A single glutamate, set in a loop just ahead of a helix, stood out at this site, with two of the binder's loops gathered around it. It belongs to the target, a transcription activator effector binding protein from Bacillales, or possibly one domain of it. The binder was a nanobody, numbered here sequentially along its chain. All structures and effects below come from computational prediction, and real binding could differ.

Target sequence: MNLIFINSVRTNNFKDELIMKKISELWQEASTQLSSREVVIYGVYYDYESDYKGDYSLSVAIESSKAVENNVQISEDSQYEVFNVNVEDDQGIINTWKEIWSREEEGTLNRAYSYDFEKYYPDGKIEIHIAIK

Starting nanobody: QVQLQESGGGLVQAGGSLRLSCTASGRTSDILSMGWFRQAPGKDREFVAAIGWSTGSSDNAGSVKGRFTISRDNAKNTVYLQMNSLKPEDTAVYYCAAGDRDRPVLYLRNVYWGQGTQVTVSS

Predicted starting complex, target first:
């Protein structure tokens, strides 16, 4: 799978007290560049310092059907567990991440910490894809 | 489980000043940061300023740099937005926002929101 990264920030969910600006500006800037909502939009988490408590990079991305310059490739050999977000719940995204972190702590989800992504469909469906070993 | 209440909005002439307040209540021990967003009619909600709860580090949107100052009073669980040199384009509903350690800011919908306070700047 080939992704075109629109932008990037480096942050930490538990230590970066200015994350609110970073996240809001990341998505606002990407929204300006994405005039149509007829495509799937990705929030891509990568370059993890460690586990989910460490620093990471986040990019907004769209899929490219062709290998072009500046594409990021997700290996076809990568294994993923897919989590469906309850979009009727205002807290659906964070509750899904909390489920992921809980299963990781319990040892029932063996995360690879390569590329993980939130997948936003034009119809409003949201999935979280977690790379596993 | 965090509740946010804004106050201090109102009508002001261009070039004037206002000070907004936002008080957090409920489970406030986990707050990581607080901030302000604004939404003009027919526009998307936009970032204005944020301040780190522990460090006091702050940052502003470019559009308000030099005019707005965010500050905090941890003892009162309160943040302030001092708005100087106000312009008609600053007219909006201003929303207080908070992120905590149990609800990291992964997307704007993940923060706690106040009910908003109207700021109107007349020319």

That glutamate was the target's Glu17, held by CDR1 and CDR2. The nanobody's framework lay along the target helix carrying Met20, Lys21 and Ser24, while CDR3 reached across to another helix carrying Ile93, Ile94 and Trp101. Each mutant was built on, and compared with, the best design so far, called the reference.

## Mutant 1: L32V

L32V was predicted to diminish binding sharply. In CDR1, Leu32 had rested against the target's Phe14 and Glu17, but with valine the nanobody could not be placed reliably. Valine is shorter and branches nearer the backbone, so it may have failed to reach the phenylalanine ring.

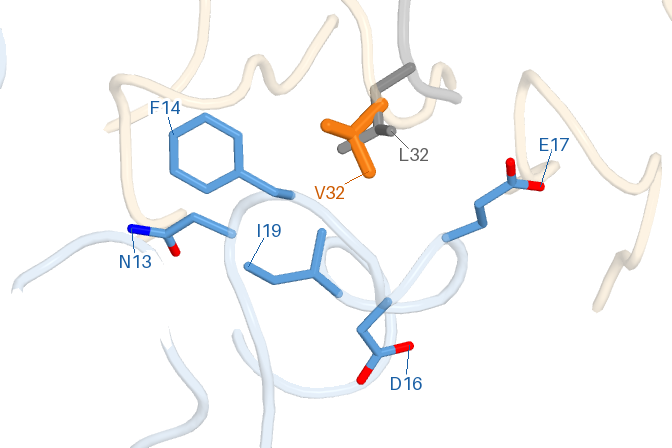
L32V near the target's Phe14 and Glu17, with the old side chain gray, the new one orange and target residues blue. Throughout, dashed lines are the polar contacts of just the one model drawn; the text counts only contacts that most of the models share.

## Mutant 2: S54K+T55H+N110V

With S54K+T55H+N110V, predicted binding was greatly reduced, and no dependable complex emerged. Ser54 and Thr55 in CDR2 had hydrogen-bonded to the target's Glu17, while Asn110 in CDR3 had touched its Ile94. Lysine and histidine might seem natural partners for a glutamate, yet they could have disrupted a close fit. The mutations' separate effects remained unknown.

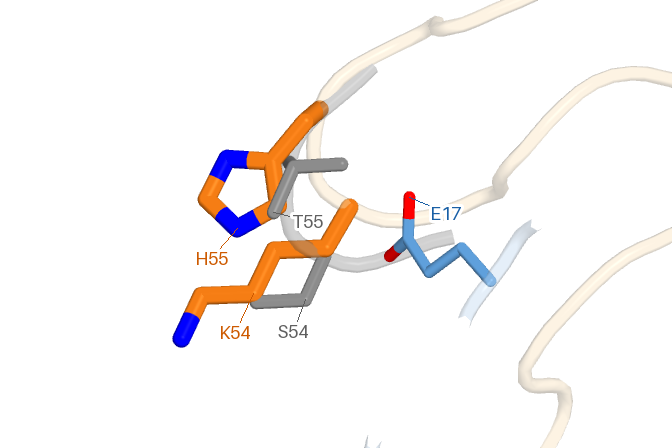
S54K and T55H beside the target's Glu17.

## Mutant 3: L32A+S58K+P104I

L32A+S58K+P104I was predicted to bind far more weakly, in an uncertain orientation. Alanine removed most of the Leu32 side chain, and lysine replaced a CDR2 serine that only grazed the target's Leu18. Isoleucine replaced CDR3's Pro104, whose compact ring had nestled among the target's Asn13, Phe14, Ile94 and Trp101. Two of the mutations thus altered residues touching Phe14, though neither could be singled out.

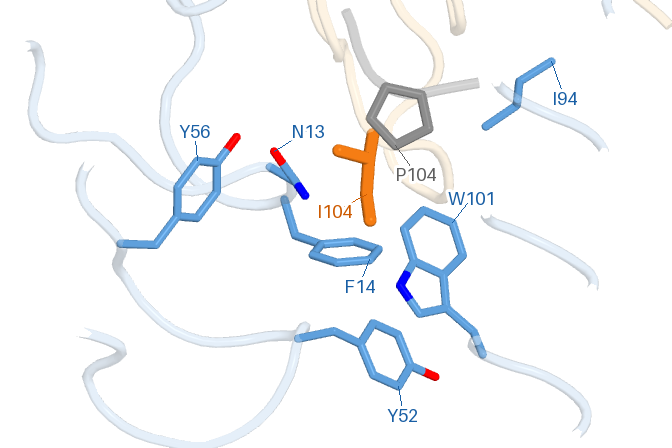
P104I among the target's Asn13, Phe14, Ile94 and Trp101.

## Mutant 4: L32G+R103F+L106T

Predicted binding fell steeply with L32G+R103F+L106T, leaving no trustworthy arrangement to inspect. Glycine stripped away the Leu32 side chain altogether. In CDR3, phenylalanine could not reproduce Arg103's hydrogen bond to the target's Gln91, and threonine offered less greasy surface than Leu106 had presented to the target's Ile94 and Trp97. Any of these could have contributed.

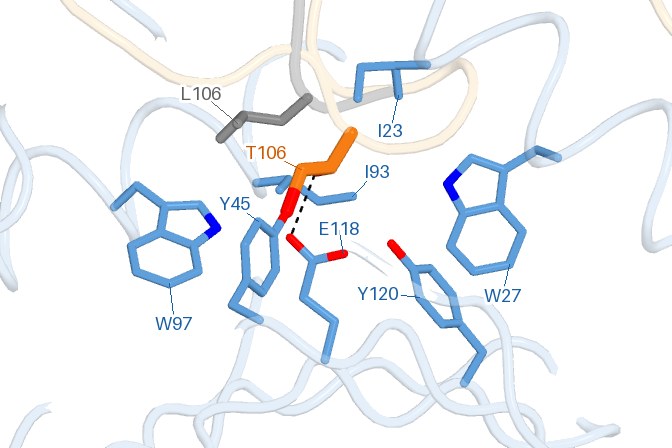
L106T near the target's Trp27, Ile93 and Trp97.

## Mutant 5: S54T

S54T left predicted binding essentially unchanged. Threonine kept the backbone hydrogen bond from this CDR2 position to the target's Glu17 and added a side-chain one, while Leu32 slipped away from the target's Phe14. The extra bond brought no clear benefit, and the starting design remained the reference.

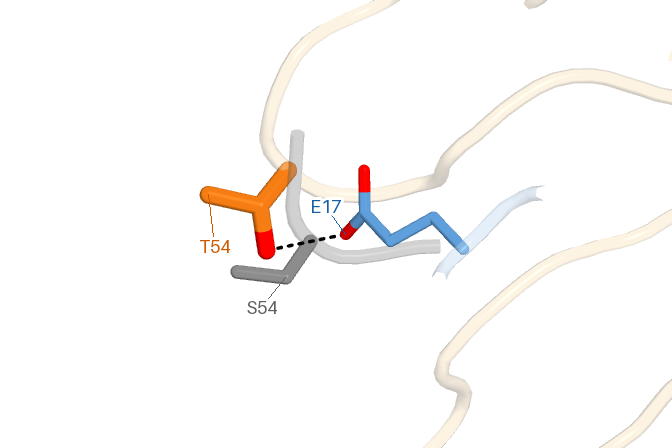
S54T next to the target's Glu17.

## Mutant 6: Y107N

Y107N was predicted to boost binding. The CDR3 tyrosine had leaned on the target's Trp27 and Ile93, whereas asparagine touched only Ile93. Losing an aromatic contact does not explain a gain, although a smaller side chain may have let the loop settle more comfortably. This mutant became the reference.

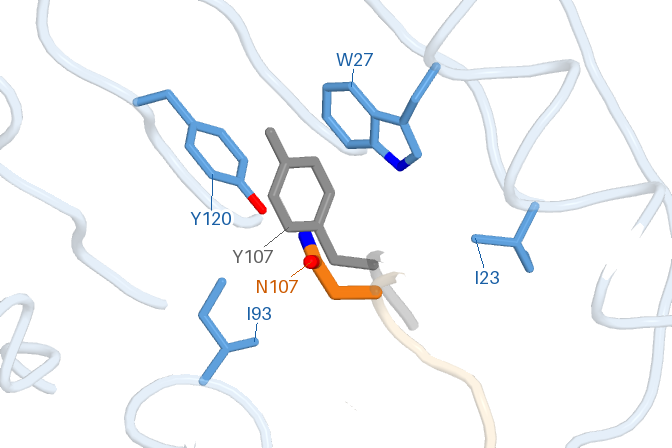
Y107N near the target's Trp27 and Ile93.

## Mutant 7: L32R+G35L+L108Y

For L32R+G35L+L108Y, predicted binding was much reduced and the placement unreliable. All three mutations added bulk. Arginine replaced Leu32 against the target's Phe14, Asp16 and Glu17, leucine replaced a CDR1 glycine skimming its Met20, and tyrosine replaced CDR3's Leu108 against its Ser24. Crowding was a plausible cause, and any attraction between arginine and the acidic loop did not rescue the combination.

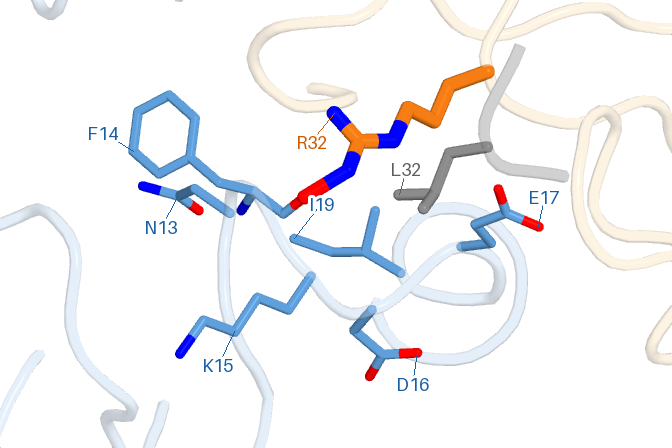
L32R beside the target's Phe14, Asp16 and Glu17.

## Mutant 8: N107P

The N107P mutant was predicted to bind much more weakly. Asn107 had touched the target's Ile93, but with proline there was no credible docking. Proline restricts the backbone and lacks an amide hydrogen, so it may have prevented a CDR3 shape that both tyrosine and asparagine allowed.

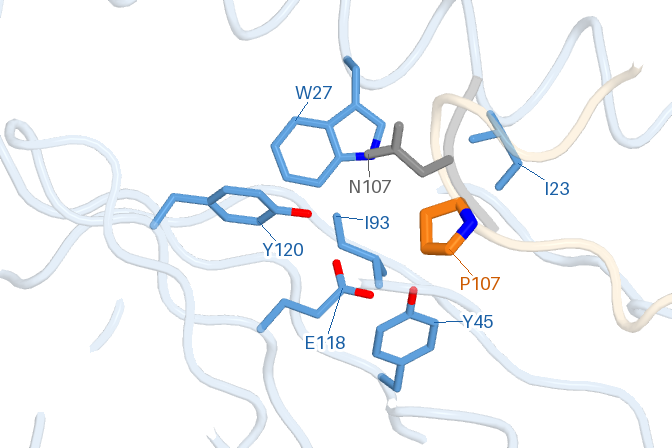
N107P laid onto the earlier design's pose, near the target's Trp27 and Ile93.

## Mutant 9: D102Y

D102Y was predicted to diminish binding severely. The backbone of Asp102 in CDR3 had hydrogen-bonded to the target's Lys98, while tyrosine merely brushed Phe14, Ile94, Lys98 and Trp101. Arg103 and Leu106 found new contacts, but Pro104 left the target's Phe14, Asn107 left its Ile93, and Ser54 lost a hydrogen bond to its Glu17. The large ring seemed to shift the interface without finding a snug seat of its own.

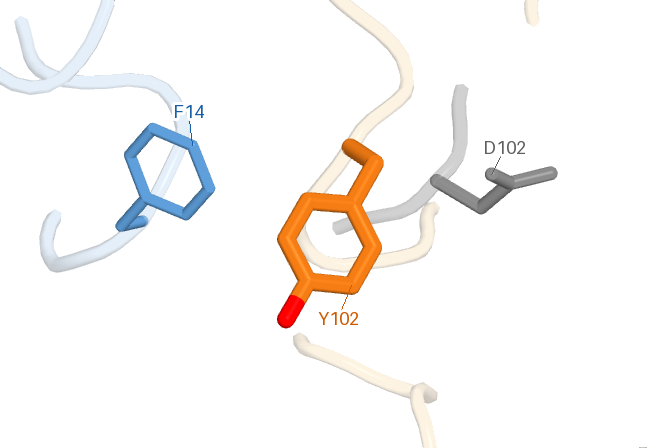
D102Y near the target's Phe14, with the old binder laid onto the new pose.

## Mutant 10: S33N+D102G+V105P

Predicted binding was improved by S33N+D102G+V105P. In CDR1, Ser33 had simply touched the target's Glu17; asparagine also hydrogen-bonded to that residue's backbone and reached Met20. Gly102 traded the bond to the target's Lys98 for a backbone-to-backbone bond with Asn13, perhaps helped by glycine's flexibility. Pro105 kept valine's contacts with the target's Ile19 and Ile23 but gave up Met20.

Elsewhere, framework Phe47 gained a backbone hydrogen bond to the target's Gln28, and Arg101 met its Phe14. Pro104 and Asn107 lost contacts, and Arg103 came close to the target's like-charged Lys98. This comparison could not divide the credit, and all three mutations passed into the new reference.

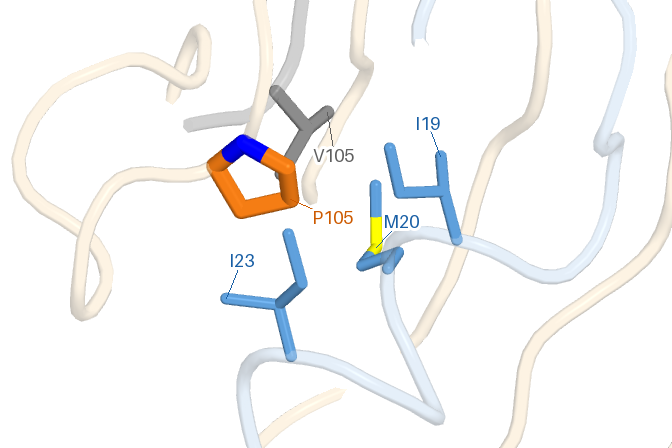
V105P against the target's Ile19, Met20 and Ile23.

## Mutant 11: P105V

Restoring valine with P105V greatly reduced predicted binding. Both residues touched the target's Ile19 and Ile23, so the local contacts did not explain the drop. Farther away, the nanobody gained contacts with the target's Leu18 and Met20, but Phe47 lost Glu25 and Gln28, and Asp59 lost its salt bridge to Lys21. In this background, proline's rigidity probably helped set how the whole nanobody sat.

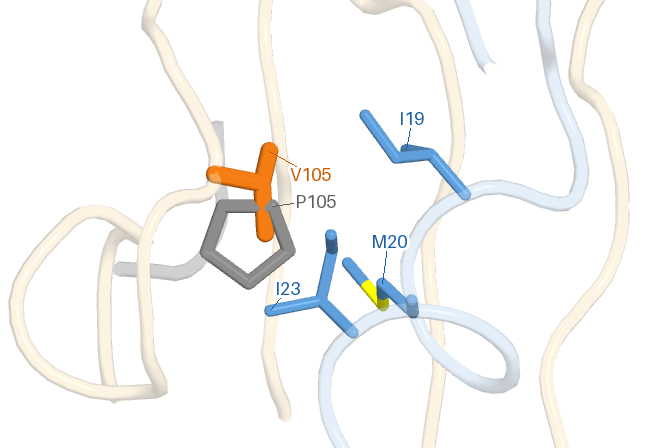
P105V beside the target's Ile19, Met20 and Ile23.

## Mutant 12: S54W

S54W was predicted to bind about as tightly as the reference. Tryptophan gave up serine's side-chain hydrogen bond to the target's Glu17 and lay against that residue instead, keeping the backbone bond. Since threonine had also been tolerated, the backbone appeared to do the main work here. Ser54 stayed.

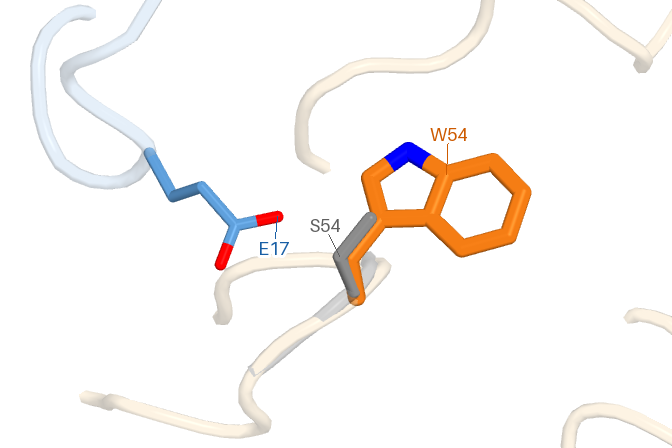
S54W alongside the target's Glu17.

## Mutant 13: N33S

The reversion N33S was predicted to bind more weakly. Serine still hydrogen-bonded to the backbone of the target's Glu17 but no longer reached Met20. Ala97 also lost Met20 and Phe47 lost its bond to Gln28, though Asp59 and Val111 picked up contacts. Asparagine's advantage therefore seemed to lie in its length, which let it bridge the target's loop and helix, and it was retained.

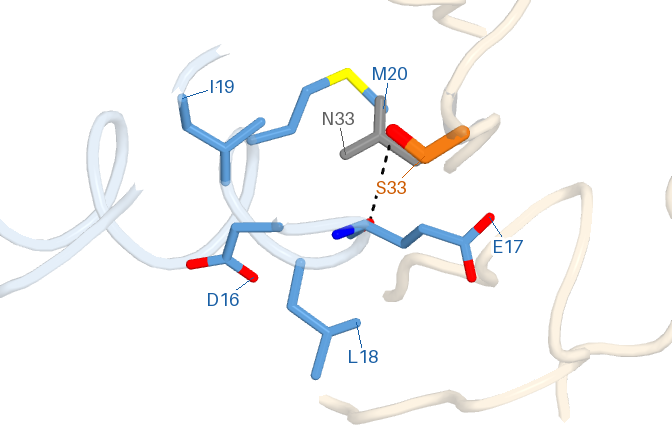
N33S near the target's Glu17 and Met20.

## Mutant 14: L32V

On this later reference, L32V was again predicted to diminish binding drastically, with no well-defined complex. Leu32 had now been touching the target's Asp16 and Glu17, without a steady contact to Phe14. Reaching Phe14 was thus unlikely to be the whole explanation. Leucine may have fitted the target's loop as a whole, or supported the shape of CDR1.

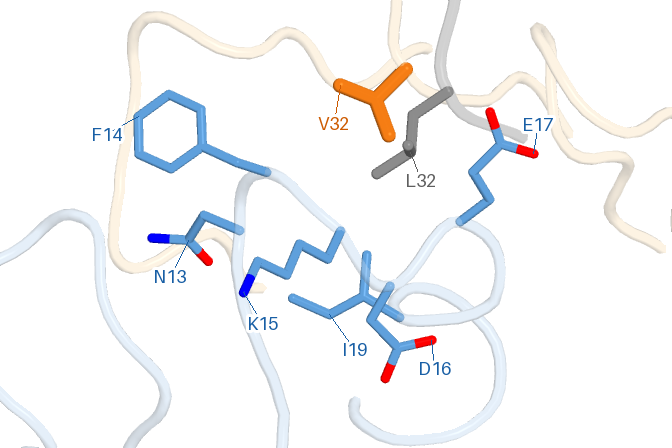
L32V near the target's Phe14, Asp16 and Glu17.

## Mutant 15: N110G

The N110G mutant was predicted to bind more tightly. Asn110 in CDR3 had touched the target's Ile94, whereas glycine made no lasting contact, and Pro104 regained the target's Trp101. Removing a polar side chain from a hydrophobic surface, or freeing the backbone, may have helped the loop seat itself. This became the reference.

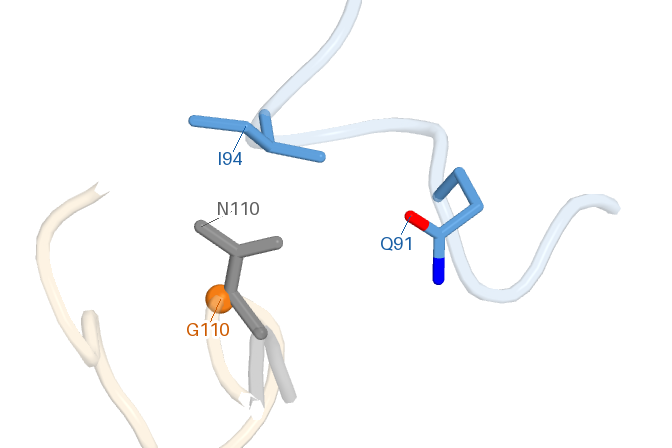
N110G near the target's Gln91 and Ile94.

## Mutant 16: G52T

With G52T, predicted binding was strongly reduced, and the nanobody's position became uncertain. Gly52 had only lightly touched the target's Glu17, but it directly preceded the CDR2 stretch that hydrogen-bonded to it. A branched side chain may have crowded the glutamate or distorted that turn.

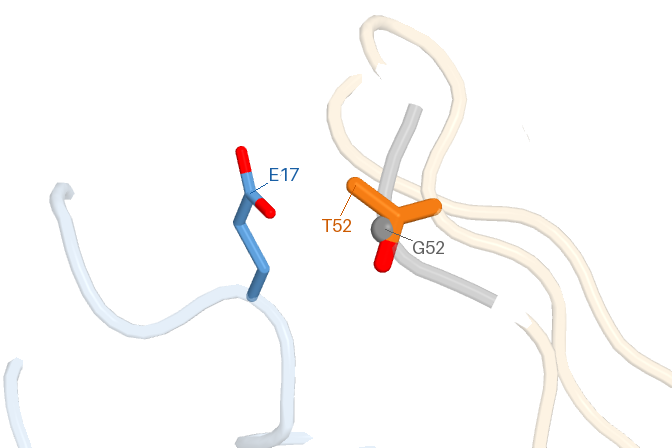
G52T beside the target's Glu17.

## The final design

The best design overall was mutant 15, carrying S33N+D102G+V105P+Y107N+N110G. It was predicted to bind far more tightly than the starting nanobody, with a confidently modelled interface.

Final nanobody: QVQLQESGGGLVQAGGSLRLSCTASGRTSDILNMGWFRQAPGKDREFVAAIGWSTGSSDNAGSVKGRFTISRDNAKNTVYLQMNSLKPEDTAVYYCAAGDRGRPPLNLRGVYWGQGTQVTVSS

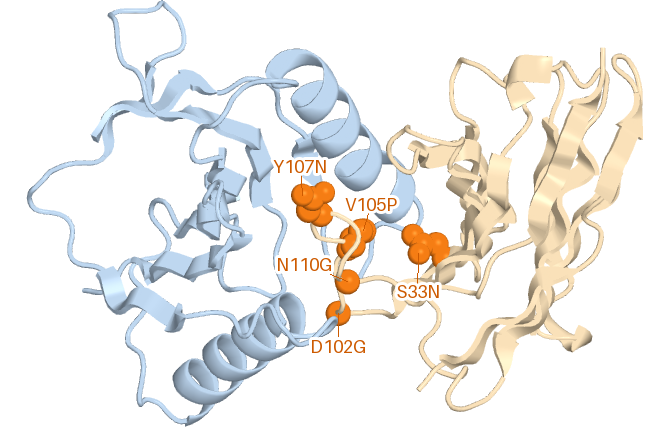
The whole final complex, with the target pale blue, the binder pale orange and the side chains that differ from the start as orange spheres.

## What this target wants

The predictions favored a close-fitting cradle for the target's Glu17, built from the backbone of binder residues 53 to 55 and the hydroxyl of Thr55. Beside it, they favored glycine at 52, leucine at 32 and an asparagine at 33 that also reached the target's Met20. Position 54 was permissive, accepting serine, threonine or tryptophan.

Along the adjoining target helix, the binder's Phe37, Phe47, Ala50 and Ala97 supplied nonpolar surface around Met20, Lys21 and Ser24, and Asp59 paired with Lys21, although none of these binder positions was varied. In CDR3, Pro104 met the target's Trp101, Pro105 covered Ile19 and Ile23, and Leu106 covered Ile93 and Ile94. Of these, only Pro105 was tested alone, and it was strongly preferred to valine. Around them, the predictions favored smaller residues: asparagine at 107, glycine at 110 and, as part of a combination, glycine at 102.

The changes to avoid were shortening Leu32, placing threonine at 52, tyrosine at 102 or proline at 107, and undoing Asn33 or Pro105. Predicted binding seemed to depend more on loops that could seat properly than on added side-chain bulk.